Interviewer: The target is the ABC transporter Uup C-terminal domain-containing protein from Bacilli: MNELQYENNLVLLGQLRDQLQRLEETDYMTAYYKGYSASGATLEEIKAELQMLEAQIHKLEEELDDFEW

The starting nanobody, numbered sequentially like the target, is: QVQLQESGGGLVQAGGSLRLSCKASGIVSRIQMTTWYRQAPGKERELVALILRLGTTVTVDSVKGRFTISRDNVQNTVYLEMNNLKPEDTAVYYCNARLKEGSESYWGQGTQVTVSS

Predicted starting complex, target first:
């Protein structure tokens, strides 16, 4: 991974974290209290999405941390 | 197990457009995320766009506004619509499907996209 790819991956990490936060603060909370999100998703479906985003974030964090000069 | 078949690649002039397809078969109901990656010669594979089961999409900034990821749930096909193509978009494009039960994922064989200047 070169320096340009490193910088692009930092931006991507920010994009993934923004989607995670949006899902946690809106869809998760709505489904938790009402049983369904505004789009009709169940809490379990939203948890699966959160898990997938968290896994992508974690993988990218490890790749960025392993970047060598 | 899931099988993925990419199609739609080819040779195109700069400024042109292509639509890639990633058709899934097998236990497609377990797919939680589909991701397009690309790999240019001598470079590491890089993420281009992803789509989650409930419809959330992420597209990397370098192609944002030019590439759009979408899904047809009837055809079990995920698309990458690529517009205003540039020579630096030249790569083999791969789709990857990741299942909800953890780290298992499946790769297609890839489709070549070549953008001439």
């Amino acid at each position: 991974m070169n320096e340009l790819q490193y910088e692009n991956n930092l931006v991507l990490l920010g994009q993934l974290r923004d989607q995670l936060q949006r899902l946690e603060e809106t869809d998760y909370m709505t489904a938790y209290y009402k049983g369904y999100s505004a789009s009709g998703a169940t809490l379990e479906e939203i948890k699966a999405e959160l898990q997938m985003l968290e896994a992508q974030i974690h993988k990218l964090e490890e790749e960025l941390d392993d970047f060598e000069w | 197990q899931v099988q993925l078949q990419e199609s739609g690649g080819g040779l195109v002039q700069a400024g042109g457009s292509l639509r890639l397809s990633c058709k899934a078969s097998g236990i497609v109901s377990r797919i939680q995320m589909t991701t397009w990656y690309r790999q240019a010669p001598g470079k590491e594979r890089e993420l281009v766009a992803l789509i989650l089961r409930l419809g959330t999409t992420v597209t990397v900034d370098s192609v944002k506004g030019r590439f759009t990821i979408s899904r047809d749930n009837v055809q079990n096909t995920v698309y990458l619509e690529m517009n205003n193509l540039k020579p630096e978009d030249t790569a083999v494009y791969y789709c990857n499907a990741r299942l909800k039960e953890g780290s298992e994922s499946y790769w297609g064989q890839g489709t070549q996209v070549t953008v001439s200047s």

Designer: Every structure and outcome here is a computed prediction, not a measurement.

Interviewer: The first design makes Thr56Ile and Glu101Ala. Thr56 touches target Gln19, while Glu101 has no steady partner. How does binding compare with the start?

Designer: It is predicted to bind better, and becomes the parent sequence. Ile56 reaches target Gln19 and Leu23, and Ala101 meets target Gln51 and Met52. Added nonpolar contact at either site may explain the gain.

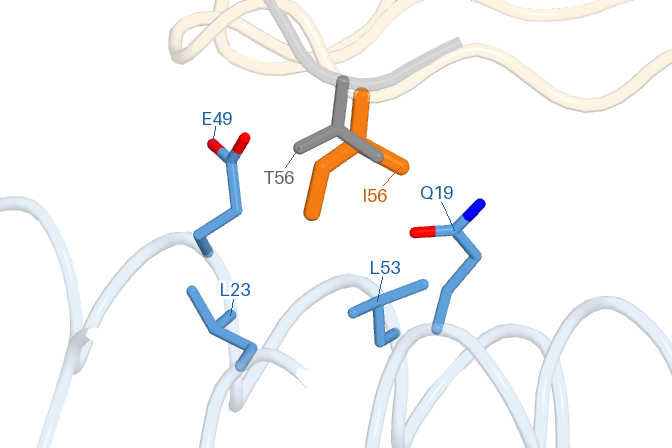
Thr56Ile near target Gln19 and Leu23, with the old side chain gray, the new orange and target residues blue. Only one of the repeated predictions is pictured each time, with dashes for its possible hydrogen bonds; the text goes by what most predictions agree on, which may be fewer bonds.

Interviewer: Leu52His, Gly55Lys and Thr59Ser: good idea or bad? Leu52 rests against target Glu49, Met52 and Leu53, Gly55 grazes Glu49, and Thr59's backbone hydrogen-bonds to target Gln15.

Designer: Bad idea; predicted binding drops sharply. No reliable pose emerges. Polar histidine may suit that greasy patch poorly, or lysine may crowd the loop.

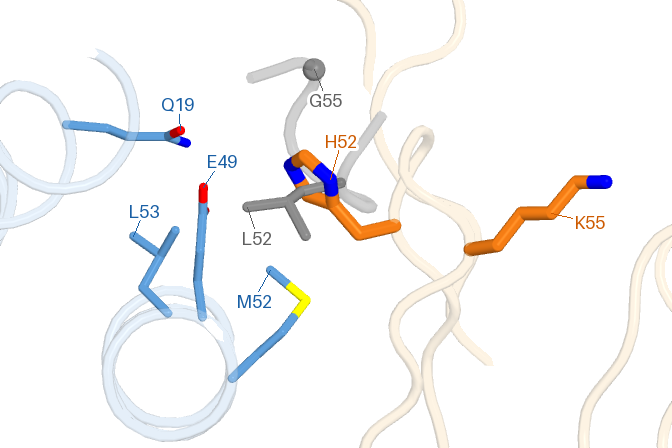
Leu52His and Gly55Lys near target Glu49, Met52 and Leu53.

Interviewer: Summarise the effect of Leu54Ile with Gly55Ala. Leu54, beside that glycine in CDR2, contacts target Ala41, Glu45, Ile46 and Glu49.

Designer: Greatly reduced binding is predicted. Both positions keep their contacts, and binder Met33 loses target Gln56, which hardly explains so large a drop.

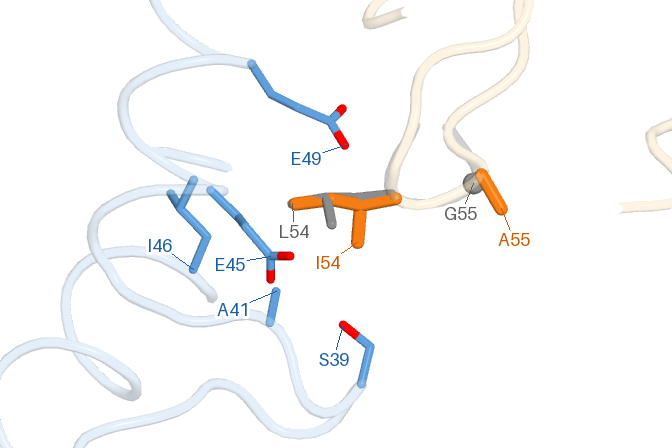
Leu54Ile and Gly55Ala near target Ala41, Glu45, Ile46 and Glu49.

Interviewer: Classify Met33Tyr, Leu50Ile and Ala101Val. Met33 touches target Met52 and Gln56, Leu50 brushes target Leu16, and Ala101 meets target Gln51 and Met52.

Designer: Strongly affinity-reducing, by prediction. The binder has no dependable placement, possibly because two larger side chains crowd target Met52.

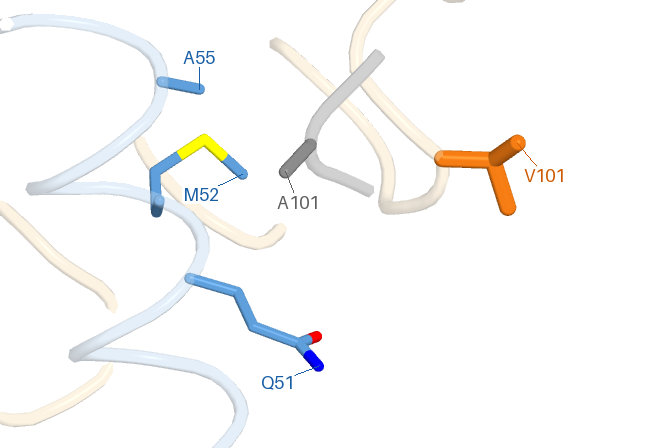
Ala101Val, overlaid on the earlier pose, near target Gln51, Met52 and Ala55.

Interviewer: Do Arg53Ile and Lys100Arg enhance affinity? Arg53's backbone hydrogen-bonds to target Glu49, and Lys100 grazes target Met52.

Designer: No, predicted affinity is diminished. Ile53 loses that bond, while Arg100 remains peripheral. Removing a positive charge near target glutamates may also hurt.

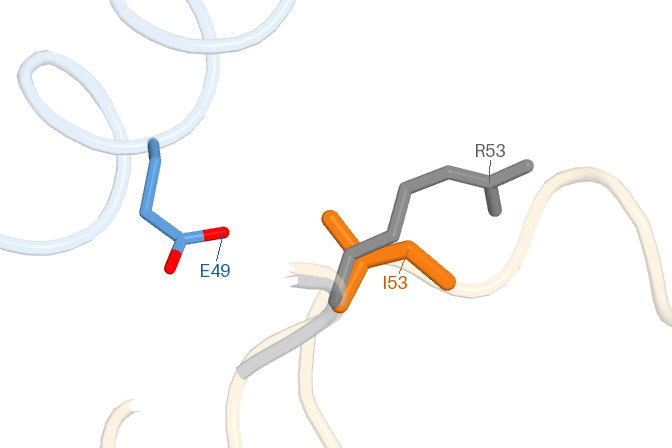
Arg53Ile near target Glu49.

Interviewer: How does binding compare after Leu54Ala, Ile56Tyr and Ala101Leu? The old residues' target partners include Ile46, Leu23 and Gln51, respectively.

Designer: It is predicted to be far worse than the parent sequence's, with no trustworthy pose. Alanine probably removes packing, while the larger residues may not fit.

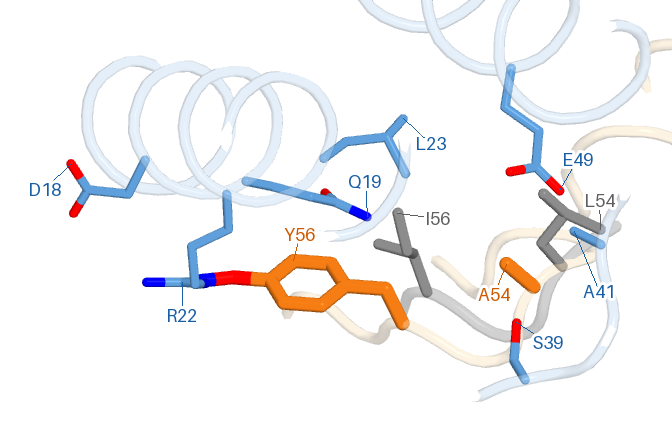
Ile56Tyr and Leu54Ala near target Gln19, Leu23, Ala41 and Glu49.

Interviewer: Are Ile56Met, Thr59His and Ala101Leu a good idea? Ile56 touches target Gln19 and Leu23, Thr59 bonds to target Gln15, and Ala101 sits against target Gln51 and Met52.

Designer: A bad one; modelled binding falls steeply. Met56 trades target Leu23 for Leu53, His59 loses the backbone bond, and Leu101 has no steady partner. These losses seem to outweigh new hydrogen bonds from binder Tyr37 and Asp61 to target Lys59 and Gln15.

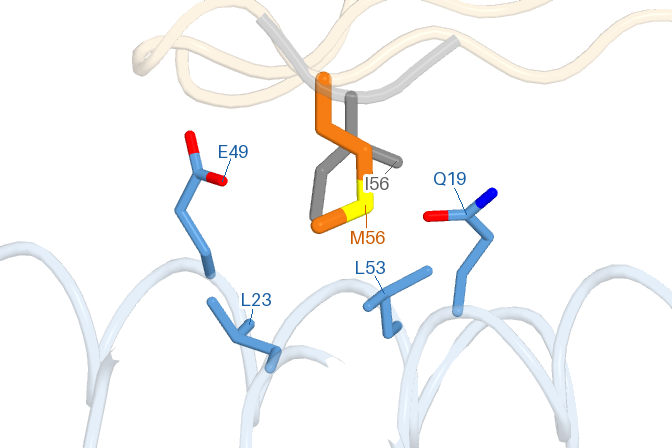
Ile56Met near target Gln19, Leu23 and Leu53.

Interviewer: Sum up Arg53Asn with Leu54Pro. Both old residues hydrogen-bond to target Glu49 through their backbones.

Designer: Much weaker predicted binding, without a convincing pose. Proline lacks a backbone amide hydrogen, so it probably breaks one of those bonds.

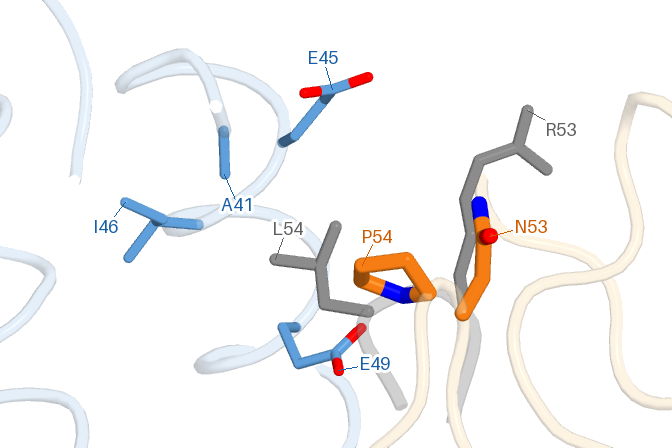
Leu54Pro and Arg53Asn, overlaid on the earlier pose, near target Glu45 and Glu49.

Interviewer: How would you class Leu54Ser with Ala101Tyr? Leu54 covers the patch around target Ile46, and Ala101 adjoins target Gln51 and Met52.

Designer: Strongly affinity-reducing in the prediction. The pose is uncertain, but serine may be too small and polar, or tyrosine too bulky.

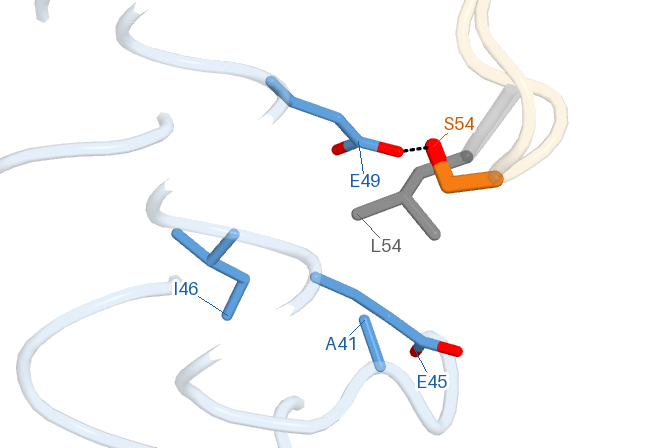
Leu54Ser near target Ala41, Glu45, Ile46 and Glu49.

Interviewer: Do Leu54Phe, Val58Ile and Arg98Gln enhance affinity? Leu54 occupies that same patch, Val58 touches target Gln15 and Leu16, and Arg98 touches target Met52.

Designer: No, predicted affinity is comparable, so the parent sequence stays. Phe54 loses target Ile46, Ile58 adds target Gln19, and Gln98 keeps Met52. Binder Val60 gains target Leu12, while Arg53 loses its backbone bond. Gains and losses may cancel.

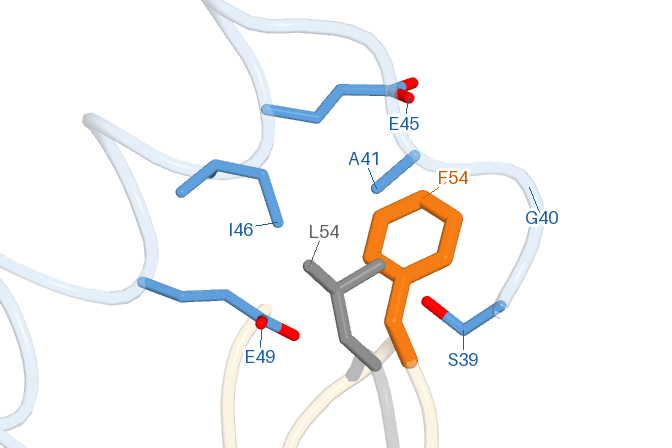
Leu54Phe near target Ala41, Glu45, Ile46 and Glu49.

Interviewer: How does binding compare following Val58Ile, Arg98Glu and Lys100Arg? Val58 lies on target Gln15 and Leu16; Arg98 contacts target Met52, which Lys100 only brushes.

Designer: It is predicted to bind better, and all three edits carry forward. Ile58 again adds target Gln19, Glu98 keeps Met52 and hydrogen-bonds to target Gln56, and Arg100 stays marginal. Binder Val60 gains target Leu12, though Ile56 loses target Leu23. Glutamate may suit the nearby target Lys59 better than arginine does, but its effect isn't isolated.

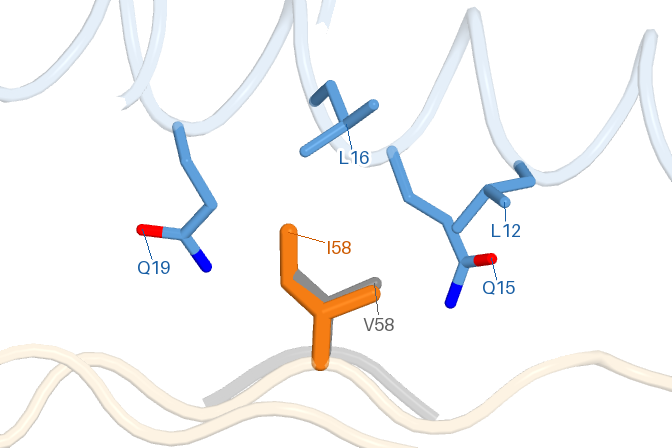
Val58Ile near target Gln15, Leu16 and Gln19.

Interviewer: Leu52His, Leu54Val and Ala101Asn: good or bad for binding? Leu52 and Ala101 share target Met52, and Leu54 reaches target Ile46.

Designer: Bad; computed binding drops heavily, and no clear pose forms. Two more polar residues and a shorter one plausibly erode the nonpolar packing.

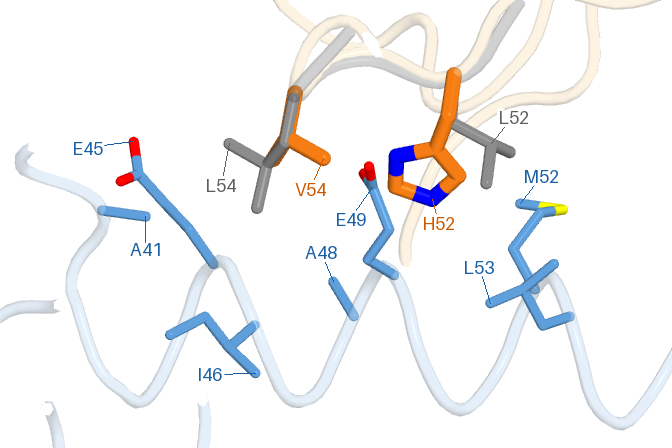
Leu54Val and Leu52His, overlaid on the earlier pose, near target Ile46, Glu49 and Met52.

Interviewer: Summarise Val28Thr, Arg53Trp and Glu98Tyr. Val28 has no steady partner, Arg53's backbone bonds to target Glu49, and Glu98 contacts target Met52 and Gln56.

Designer: Enhanced binding is predicted, making this the parent sequence. Trp53 keeps the backbone bond and both lies against and hydrogen-bonds to target Glu45. Tyr98 keeps only Met52, and Thr28 stays unengaged. Binder Arg30 gains a salt bridge to target Glu44, while framework contacts with target Val11 and Leu12 lapse. Tryptophan's broad ring and NH donor are a plausible cause, though the edits come together.

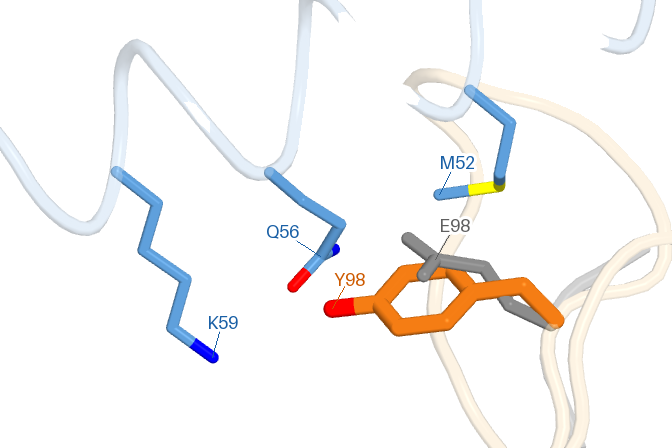
Glu98Tyr near target Met52, Gln56 and Lys59.

Interviewer: Classify Leu54Tyr, Ile58Met and Arg100Ser. Leu54 fills the target's Ile46 patch, Ile58 spans target Gln15, Leu16 and Gln19, and Arg100 skims target Met52.

Designer: It is predicted to be strongly affinity-reducing. Tyr54 loses Ile46 and hydrogen-bonds to target Glu45, apparently displacing binder Trp53 from it. Met58 adds target Leu12 and Ser100 stays marginal, so extra contacts don't guarantee improvement.

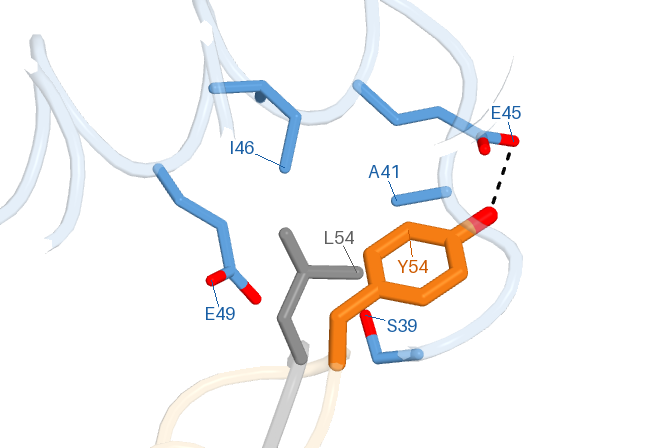
Leu54Tyr near target Glu45, Ile46 and Glu49.

Interviewer: Do Leu52Met, Ile56Asp and Ile58Asn raise affinity? Leu52 touches target Glu49, Met52 and Leu53, and both isoleucines touch target Gln19.

Designer: No, expected affinity is greatly diminished, with no reliable pose. Aspartate may repel target Glu49, and asparagine probably covers target Leu16 poorly.

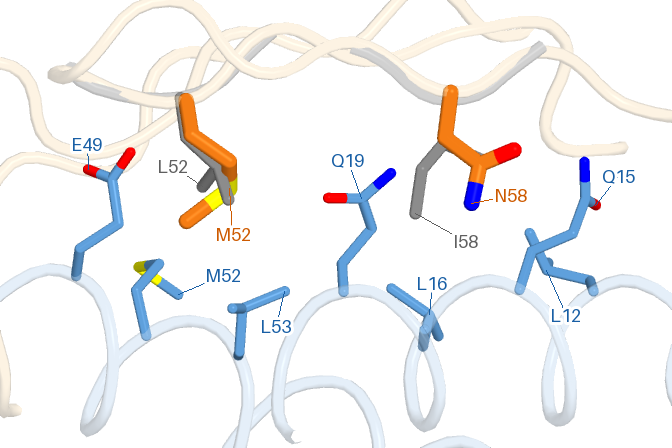
Leu52Met and Ile58Asn, overlaid on the earlier pose, near target Leu16, Gln19 and Met52.

Interviewer: How does binding compare after Gln32Tyr, Ile56Leu and Ile58Phe? Gln32 touches target Ala48 and Met52 and hydrogen-bonds to Glu49. Besides target Gln19, Ile56 meets Glu49, and Ile58 meets Gln15 and Leu16.

Designer: It is predicted to bind worse. Tyr32 keeps only Ala48, Leu56 keeps only Gln19, and Phe58 shifts to target Val11, Leu12 and Gln15. Binder Thr59 loses its backbone bond, suggesting the rings disturb the fit.

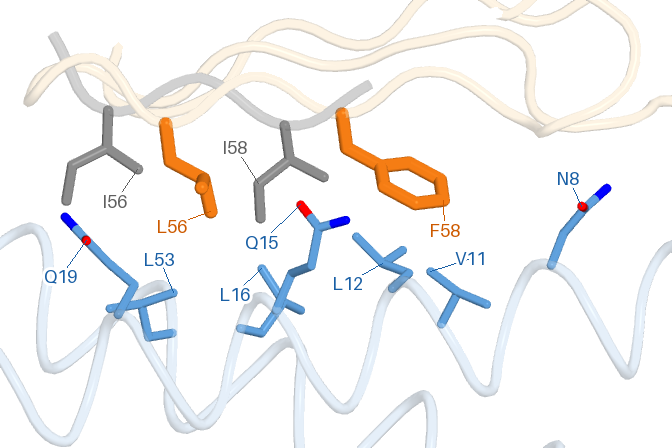
Ile58Phe and Ile56Leu near target Val11, Leu12, Gln15 and Gln19.

Interviewer: Trp53Ser, Ile56Thr and Tyr98Glu: good idea or bad? Trp53 holds target Glu45 and Glu49, Ile56 touches target Gln19 and Glu49, and Tyr98 touches target Met52.

Designer: Bad idea; predicted binding drops sharply. Ser53 merely brushes Glu49, and binder Gln32 loses its bond there. Glu98 keeps Met52. Thr56 hydrogen-bonds to Gln19 and Glu49, apparently too little compensation.

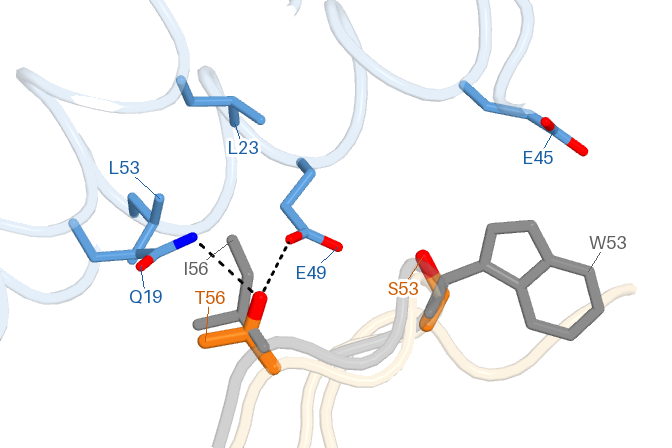
Ile56Thr and Trp53Ser near target Gln19, Glu45 and Glu49.

Interviewer: Sum up Trp53Arg, Ile56Thr and Ala101Tyr. Trp53 and Ile56 have those same partners, and Ala101 meets target Gln51 and Met52.

Designer: Greatly reduced predicted binding. Arg53 keeps the backbone bond but loses target Glu45, Thr56 bonds to target Gln19, and Tyr101 only grazes target Glu44. Binder Arg30 loses its salt bridge and Leu52 loses target Met52. Weaker packing at several sites is the likely reason.

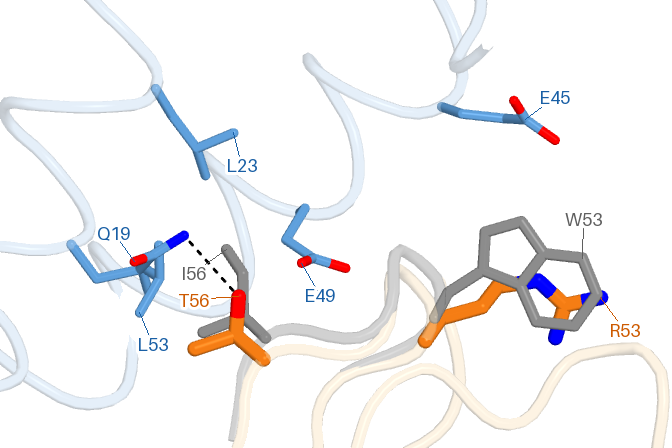
Ile56Thr and Trp53Arg near target Gln19, Glu45 and Glu49.

Interviewer: Which design is best overall?

Designer: The one carrying Val28Thr, Arg53Trp, Thr56Ile, Val58Ile, Arg98Tyr, Lys100Arg and Glu101Ala. It has a confidently modelled interface and is predicted to bind far better than the start: QVQLQESGGGLVQAGGSLRLSCKASGITSRIQMTTWYRQAPGKERELVALILWLGITITVDSVKGRFTISRDNVQNTVYLEMNNLKPEDTAVYYCNAYLRAGSESYWGQGTQVTVSS

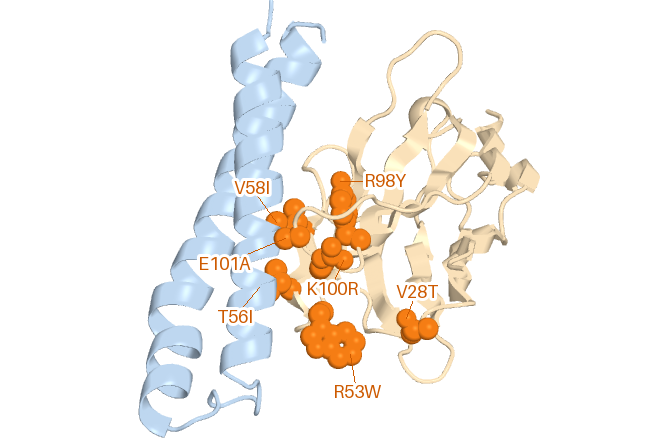
The final complex, with the target pale blue, the binder pale orange and side chains differing from the start as orange spheres.

Interviewer: What does this target want from a binder?

Designer: The predictions favor a largely nonpolar CDR2 against the target's helices: Leu52 on target Met52 and Leu53, Leu54 on target Ala41 and Ile46, and isoleucines at 56 and 58 around target Gln19. They favor hydrogen bonds to target Glu49 from binder Gln32 and the backbone at 53 and 54, with Trp53 engaging target Glu45 and Thr59's backbone holding target Gln15. Binder Met33, Tyr98 and a small Ala101 surround target Met52, though position 98 accepts varied side chains.

They disfavor designs with small residues or proline at 54, histidine at 52, replacements for Gly55, or more bulk than alanine at 101. Those edits all come with others, so each warning is an inference.